# A nanobody interface with a RelE/ParE family toxin

The target is a type II toxin-antitoxin system RelE/ParE family toxin from Bacillota, possibly one domain of it: MCYEVIPTDKFISDLKFYINKRKYKHIDDDVDIVVEQLEKGVLVGDTINDIKLPNGEDAFKARAKNTDTRVGQSNGYRIIYYVIQNEKTIFLLTVYYKKDDNRIPSKNEIIEIINEFYS

The starting binder is a 124-residue nanobody: QVQLQESGGGLVQAGGSLRLSCTTSGFTFSNLYDSWFRQAPGEEREFVGEIFILTDSTRYADSVKGRFTISRDNAKNTFYLQMNSLKTEDTAVYYCARSRKPASEQPPEEIHPWGQGTQVTVSS

Here is the predicted structure of the unmutated complex.
Amino acid sequence: MCYEVIPTDKFISDLKFYINKRKYKHIDDDVDIVVEQLEKGVLVGDTINDIKLPNGEDAFKARAKNTDTRVGQSNGYRIIYYVIQNEKTIFLLTVYYKKDDNRIPSKNEIIEIINEFYS
Amino acid sequence: QVQLQESGGGLVQAGGSLRLSCTTSGFTFSNLYDSWFRQAPGEEREFVGEIFILTDSTRYADSVKGRFTISRDNAKNTFYLQMNSLKTEDTAVYYCARSRKPASEQPPEEIHPWGQGTQVTVSS
């Protein structure tokens, strides 16, 4: 089973922020560990139950280590994604580092990313 | 599904310049490196240069360093190879490619996808 994993512009912007502004130069490798599982259809992480999508689809929060700050999945990055199962497609919506409080998205911000993508 | 199309090849005299374009469609996480390769008759494809989209850092083969420049135009979904001070040794079919990891660190057979190629011929 093979899923196409597509980052949004927001997700790419987040990667650029962490690699260029925070100097987390291994973020692409750390995220790739999760992406490889998603490409195989292994939907890692927990559902985000508070977000109502138009098609009844779920958003998920996956965890990844942060190699640059030397923390494991529990204290590392969070990857917000959603799945369109009938198209075998996963969209990477945003990524944030749990220890960077100012960049943790609210539920409304996640909904806005999803709505902008659908518009 | 990522698709790539090269354009801008042609005949040029040594010392001249040419700009190749690679128009892309679709985008997946496997698209972090945009690169150019070339292949002369009877030879294997060789790395020419790459750009990492997250930092815009570039890397070039020693044979083209200082003469070739890669750039990107995100609004047009296009990246370019500007080739200056061309030599007859630059004659080849030029291919654009995208990859998840640095193209300079992978064998060409592991890089997907590829464009169809555009011929560059440098005459003396």
């Amino acid at each position: 089973m093979c899923y196409e994993v597509i980052p949004t512009d927001k997700f790419i912007s987040d990667l650029k922020f962490y690699i260029n502004k925070r100097k987390y130069k291994h973020i692409d490798d750390d995220v790739d560990i999760v992406v490889e599982q998603l490409e195989k259809g292994v939907l890692v992480g927990d559902t985000i139950n508070d977000i109502k999508l138009p098609n009844g689809e779920d958003a998920f929060k996956a965890r990844a280590k942060n190699t640059d700050t030397r923390v494991g999945q529990s204290n590392g990055y969070r990857i917000i994604y959603y799945v369109i199962q009938n198209e075998k497609t996963i969209f990477l919506l945003t990524v944030y580092y749990k220890k960077d409080d100012n960049r943790i998205p609210s539920k409304n911000e996640i909904i806005e990313i999803i709505n902008e993508f659908y518009s | 599904q990522v698709q790539l199309q090269e354009s801008g090849g042609g005949l040029v005299q040594a010392g001249g310049s040419l700009r190749l374009s690679c128009t892309t469609s679709g985008f997946t996480f496997s698209n972090l490196y945009d690169s150019w390769f070339r292949q002369a008759p009877g030879e294997e494809r060789e790395f020419v240069g790459e750009i990492f989209i997250l930092t815009d850092s570039t890397r070039y083969a020693d044979s083209v360093k200082g003469r070739f420049t890669i750039s990107r135009d995100n609004a047009k979904n296009t990246f370019y190879l500007q080739m200056n001070s061309l030599k007859t040794e630059d004659t080849a079919v030029y291919y654009c490619a995208r990859s998840r990891k640095p193209a300079s660190e992978q064998p060409p057979e592991e890089i997907h996808p590829w464009g169809q190629g555009t011929q560059v011929t440098v005459s003396s």

The site combines a target strand (E4 to P7), a helical stretch carrying F11, I12, L15 and I19, and an acidic helix bearing D28, D29, D32, E36 and E39. The binder's CDR1 lies against the strand and reaches to the helices, CDR2 covers L15 and I19, and CDR3 meets the acids. Numbering is sequential along each chain and follows no antibody scheme.

All structures and binding effects here are computed by a model, not measured. Each step makes one or more changes to the best design so far, the incumbent.

## CDR2 and CDR1 on the hydrophobic surface

Step 1 makes T55→G in CDR2, where the threonine rests against target I19. The variant scores below the incumbent. G55 only grazes target N20, and binder L54 picks up I19 but loses its backbone hydrogen bond to N20. Glycine probably removes useful packing and loosens the loop.

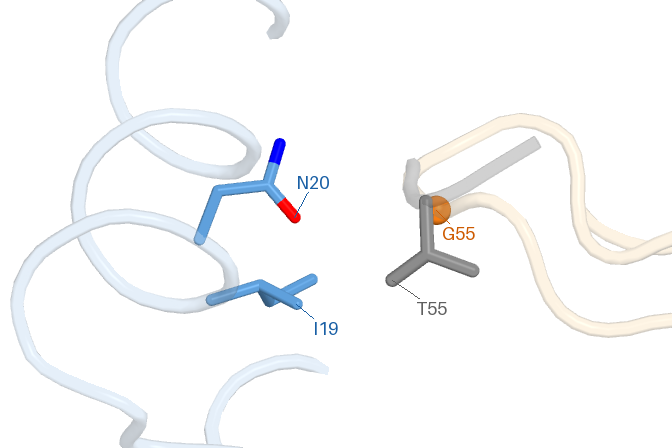
T55→G near target I19 and N20, with the old side chain gray, the new one orange and the target's residues blue. Only one of the repeated predictions is pictured each time, with dashes for its possible hydrogen bonds; only those that persist from model to model count as bonds in the text.

Step 2, L54→S, replaces a leucine that lies against target L15 and hydrogen-bonds through its backbone to N20. It is predicted to bind far worse. The model cannot place this binder reliably, so its contacts are unknown, but serine may be too small and polar to cover the patch.

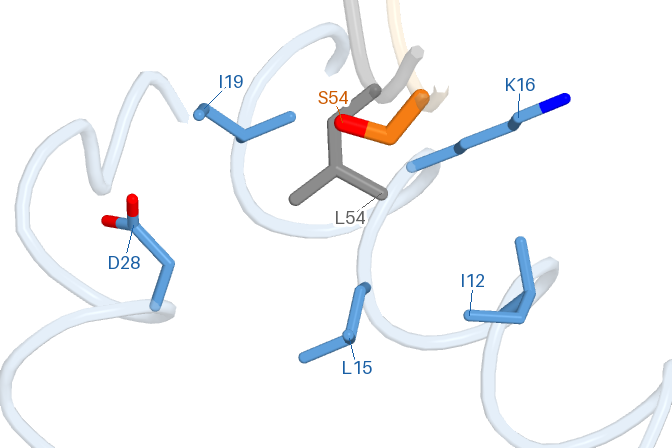
L54→S laid onto the incumbent's pose, with target I12, L15, K16, I19 and D28.

Step 3 combines F29→M/L54→P/K101→L. Binder F29 pairs its backbone with target V5 and nestles among F11, V31, D32 and V35. L54 meets target L15 and N20, and K101 forms salt bridges with target D29 and D32. The combination ranks far lower, with no dependable binding geometry. An aromatic ring, a backbone NH and a charge vanish together, so no single change can be blamed.

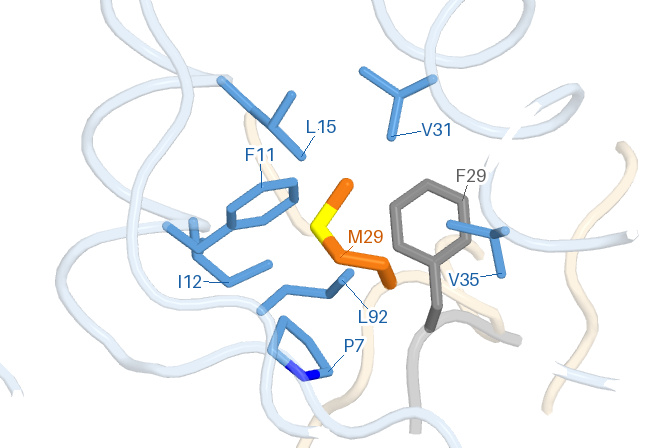
F29→M laid onto the incumbent's pose, among target residues including F11, V31, V35 and L92.

Step 4 is F27→Y, on a CDR1 ring touching target P7 and I12. It scores about level with the incumbent, which stays. Y27 brushes target I6 and P7, and binder K101 loses its bridge to D32. These thinner contacts do not explain the unchanged rank.

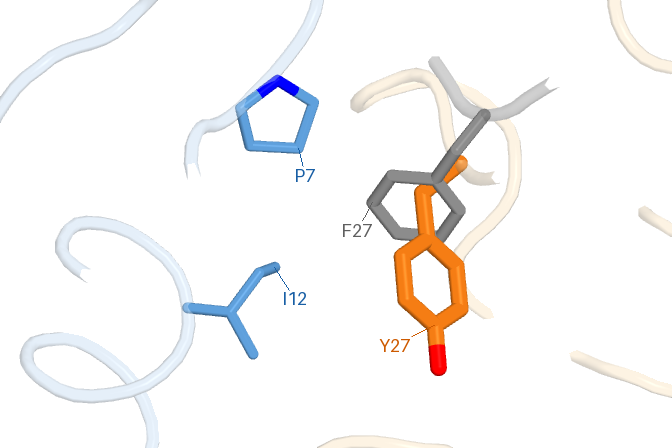
F27→Y beside target P7 and I12.

In step 5, L54→N again replaces the leucine at target L15 and N20. This comes out far behind in the prediction, and its placement is uncertain. Asparagine is close to leucine in size yet fares like serine, suggesting that hydrophobic character matters here.

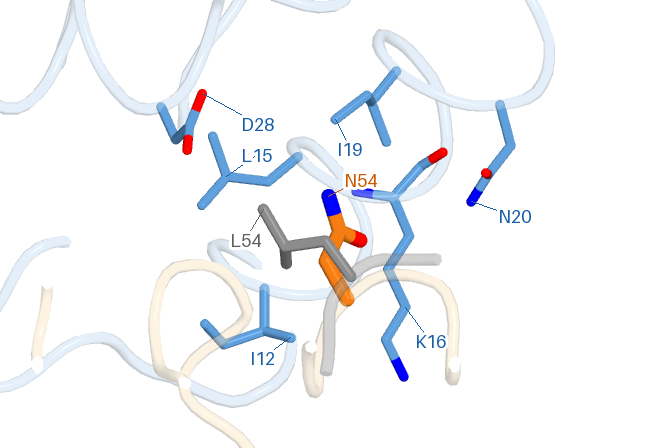
L54→N laid onto the incumbent's pose, near target residues including I12, L15, I19 and N20.

Step 6 makes F29→Y/F52→D/Q106→L. F29 occupies the pocket by target V31 and V35, F52 leans on target I19, and Q106 has no lasting contact. The variant ranks lower. Y29 keeps only the backbone bond to V5, neither D52 nor L106 engages the target, and binder L54 trades its N20 bond for packing on I19. Putting a carboxylate beside I19 may be costly, but the changes are not separated.

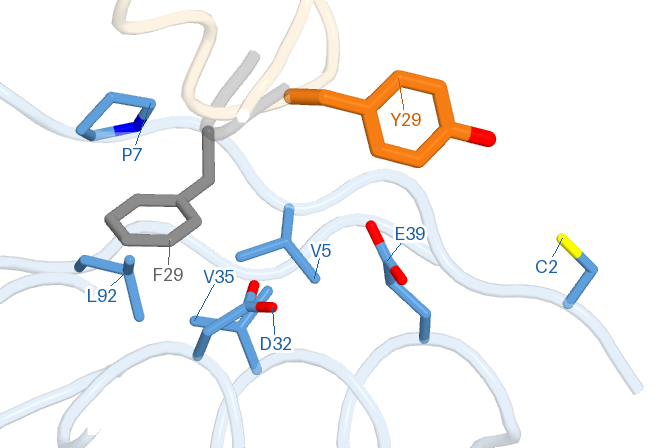
F29→Y with target residues including V5, P7, D32, V35 and L92.

Step 7 changes that pocket phenylalanine alone, with F29→N. Predicted binding is worse. N29 merely skims target V5, I6 and P7. Although binder L54 gains I19, F27 loses target P7, T28 loses E4 and K101 loses D29. The ring appears to hold its neighbors in place as well as filling the pocket.

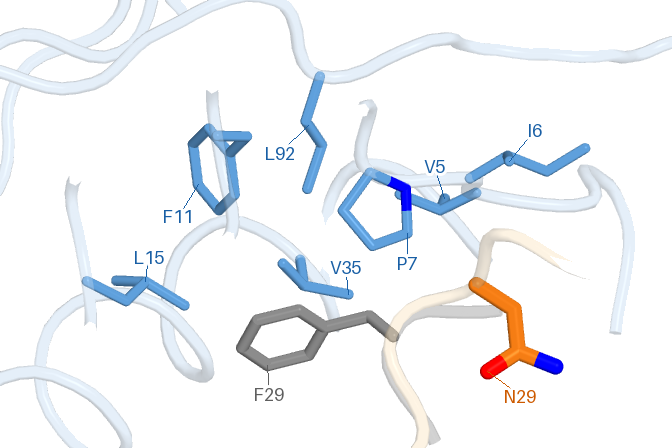
F29→N with target residues including V5, I6, P7 and F11.

Step 8, F29→K, puts lysine in place of the same ring between target F11 and V35. It scores far below the incumbent and yields no trustworthy pose. Despite the acids nearby, burying a charge among mostly nonpolar side chains is probably expensive.

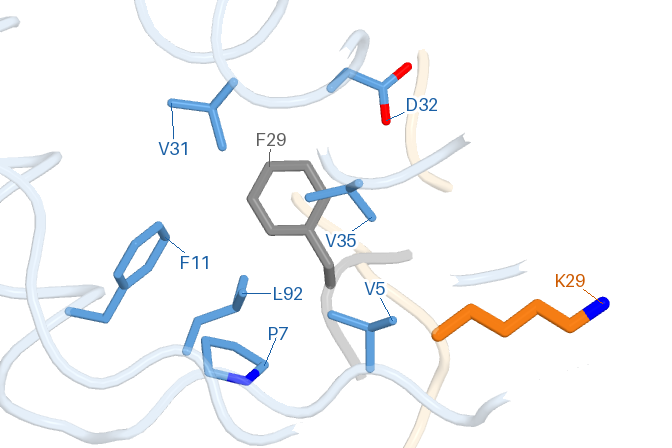
F29→K laid onto the incumbent's pose, near target residues including F11, V31, D32 and V35.

## The acidic helix and the CDR2 loop

Step 9 brings L32→D/T55→Y/R100→K. Binder L32 lightly touches target D28, T55 rests on I19, and R100 lies along D32 while bridging to D32 and E39. The result ranks far lower, and the model settles on no clear pose. Repulsion between the new aspartate and the acidic helix is plausible, though the bulky tyrosine or the lost arginine could also contribute.

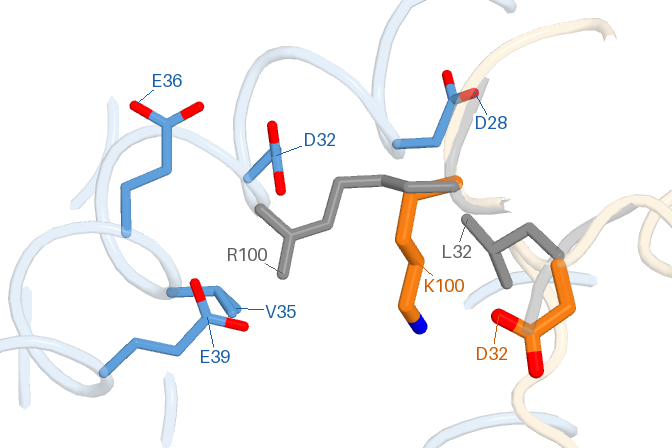
R100→K and L32→D laid onto the incumbent's pose, with target D28, D32, V35, E36 and E39.

Step 10 is I53→P, at a CDR2 residue that only grazes target K16. It comes out far behind in the prediction, without a reliable placement. So light a contact cannot explain this; proline may instead distort the loop that presents F52 and L54.

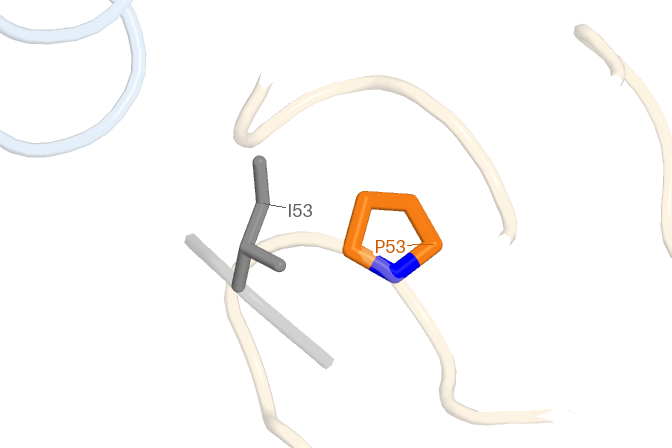
I53→P, with no target residue close enough to be drawn.

Step 11 makes F52→N/I53→L/T55→S, replacing the residues that pack against target I19 and the one near K16. It is predicted to bind far worse, and its contacts are unresolved. Less nonpolar cover for I19 is a likely cause, though no change is isolated. The starting design is still the incumbent.

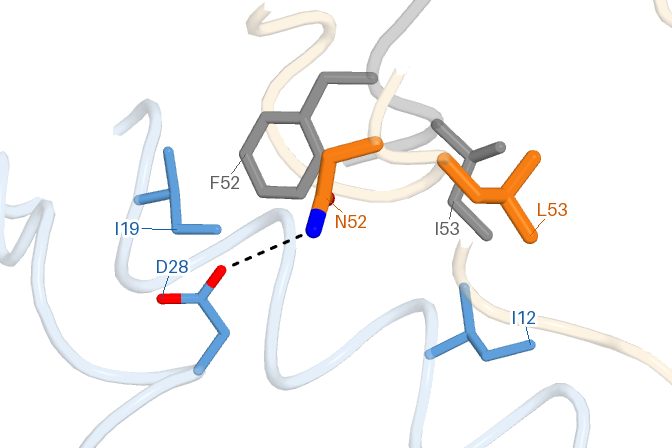
F52→N and I53→L with target I12, I19 and D28.

Step 12, L32→R, replaces the CDR1 leucine at the edge of target D28. It scores above the incumbent and is carried forward. Binder R32 forms salt bridges with target D28, D29 and D32 and lies against D32. Elsewhere, binder F29 gains packing on D28, and L54 on I12 and I19, while the F52–I19 contact, the L54–N20 bond and the K101–D29 bridge are lost. A long cationic side chain probably suits this cluster of acids, which leucine hardly used.

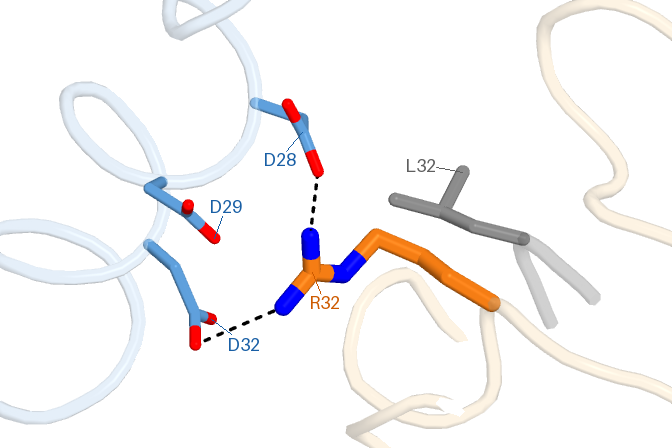
L32→R with target D28, D29 and D32.

## The CDR1 pocket and its acidic rim

Step 13 makes F29→H on the design carrying R32. Here F29 pairs with target V5 and contacts F11, D28, V31, D32, V35 and L92. The variant ranks far lower and cannot be placed with confidence. Histidine is aromatic but smaller and more polar, so a flat ring alone seems insufficient.

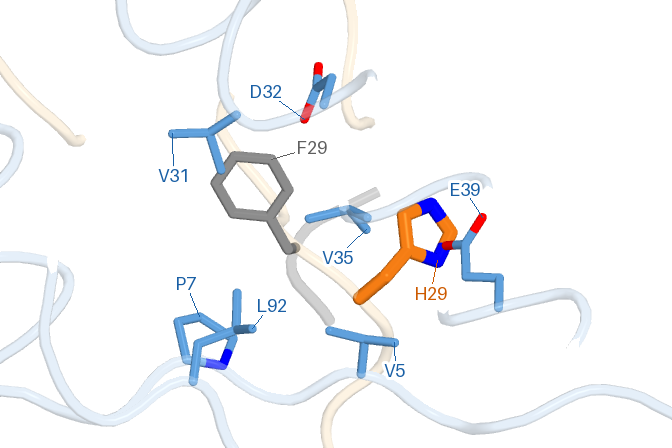
F29→H with target residues including V5, V31, D32, V35 and L92.

Step 14 makes F29→Y at the same pocket residue. This comes out ahead in the prediction and becomes the incumbent. Y29 keeps the V5 backbone pairing, sits against target P7, V31, D32, V35 and L92, and hydrogen-bonds to the backbone of D28. Tyrosine likely preserves the large ring while adding a polar anchor. It also appeared in the lower-ranked step 6, where the accompanying changes or the absence of R32 may have made the difference.

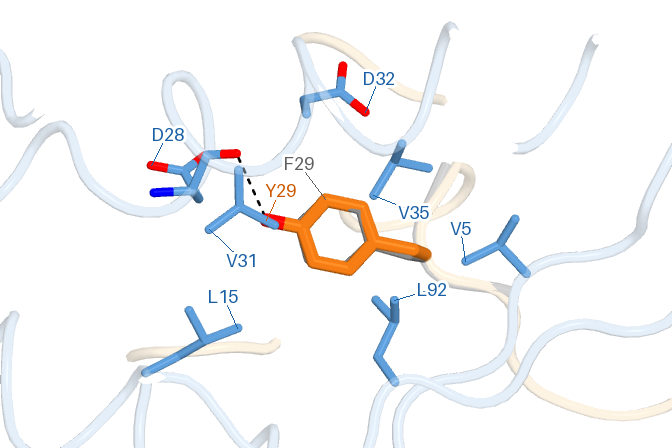
F29→Y with target residues including V5, D28, V31, D32 and V35.

Step 15 combines S30→R/R32→L/H112→G. Binder S30 just reaches target E39, R32 bridges to D28, D29 and D32, and H112 in CDR3 has no persistent contact. The variant is predicted to bind far better and takes over as incumbent.

R30 now forms salt bridges with target D32 and E39, while the restored L32 again grazes D28. Binder R100 gives up target E36 and E39; it now bridges to D28, D29 and D32 and hydrogen-bonds to the D28 backbone. In CDR2, F52 regains I19 as L54 leaves it and recovers the N20 bond. R30 and R100 may divide the acidic helix more effectively, with R100 taking over the role of R32, but no single change can be credited.

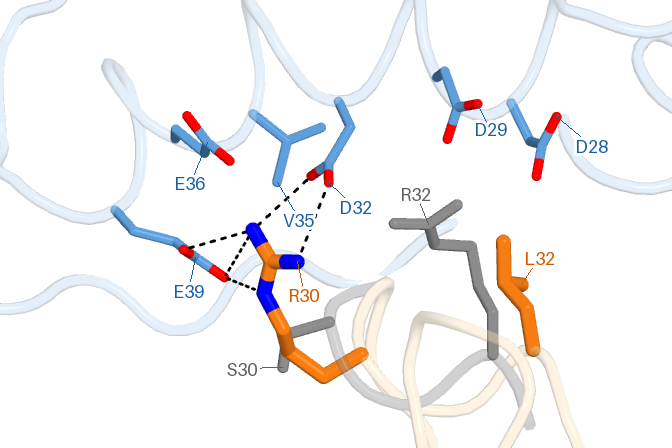
R32→L and S30→R with target D28, D29, D32, V35, E36 and E39.

## The whole interface

The best design of the series comes from step 15 and differs from the start by F29→Y/S30→R/H112→G. It ranks far higher than the start, and its predicted interface is confident.

Its sequence is: QVQLQESGGGLVQAGGSLRLSCTTSGFTYRNLYDSWFRQAPGEEREFVGEIFILTDSTRYADSVKGRFTISRDNAKNTFYLQMNSLKTEDTAVYYCARSRKPASEQPPEEIGPWGQGTQVTVSS

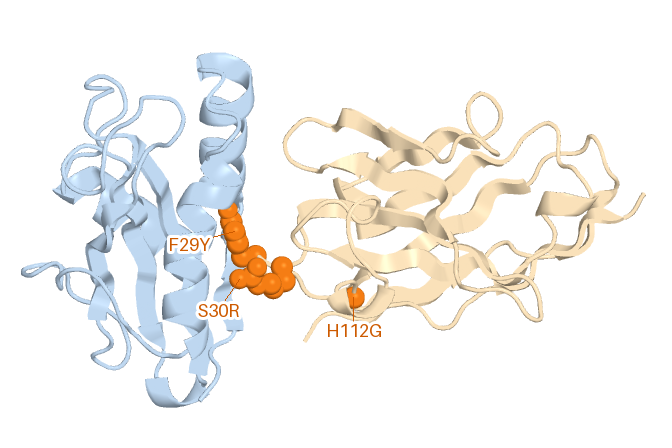
The final complex, with the target pale blue, the binder pale orange and side chains that differ from the start as orange spheres.

The predictions favor a large aromatic ring at binder position 29, with its backbone paired to target V5. Tyrosine ranks above phenylalanine where they are compared directly, while asparagine, lysine and histidine rank below it. Position 27 accepts phenylalanine or tyrosine about equally.

Along the acidic helix, the predictions favor arginine, at 30 and 100 in the top design or at 32 and 100 in an earlier arrangement. The contribution of G112, which makes no steady contact, is unresolved.

In CDR2, they favor keeping F52, I53, L54 and T55, which present a largely nonpolar face to target I12, L15 and I19. They argue against small polar residues at 54, proline at 53 and glycine at 55. Acids at binder 32 or 52 also look unpromising, though that evidence comes only from combined changes.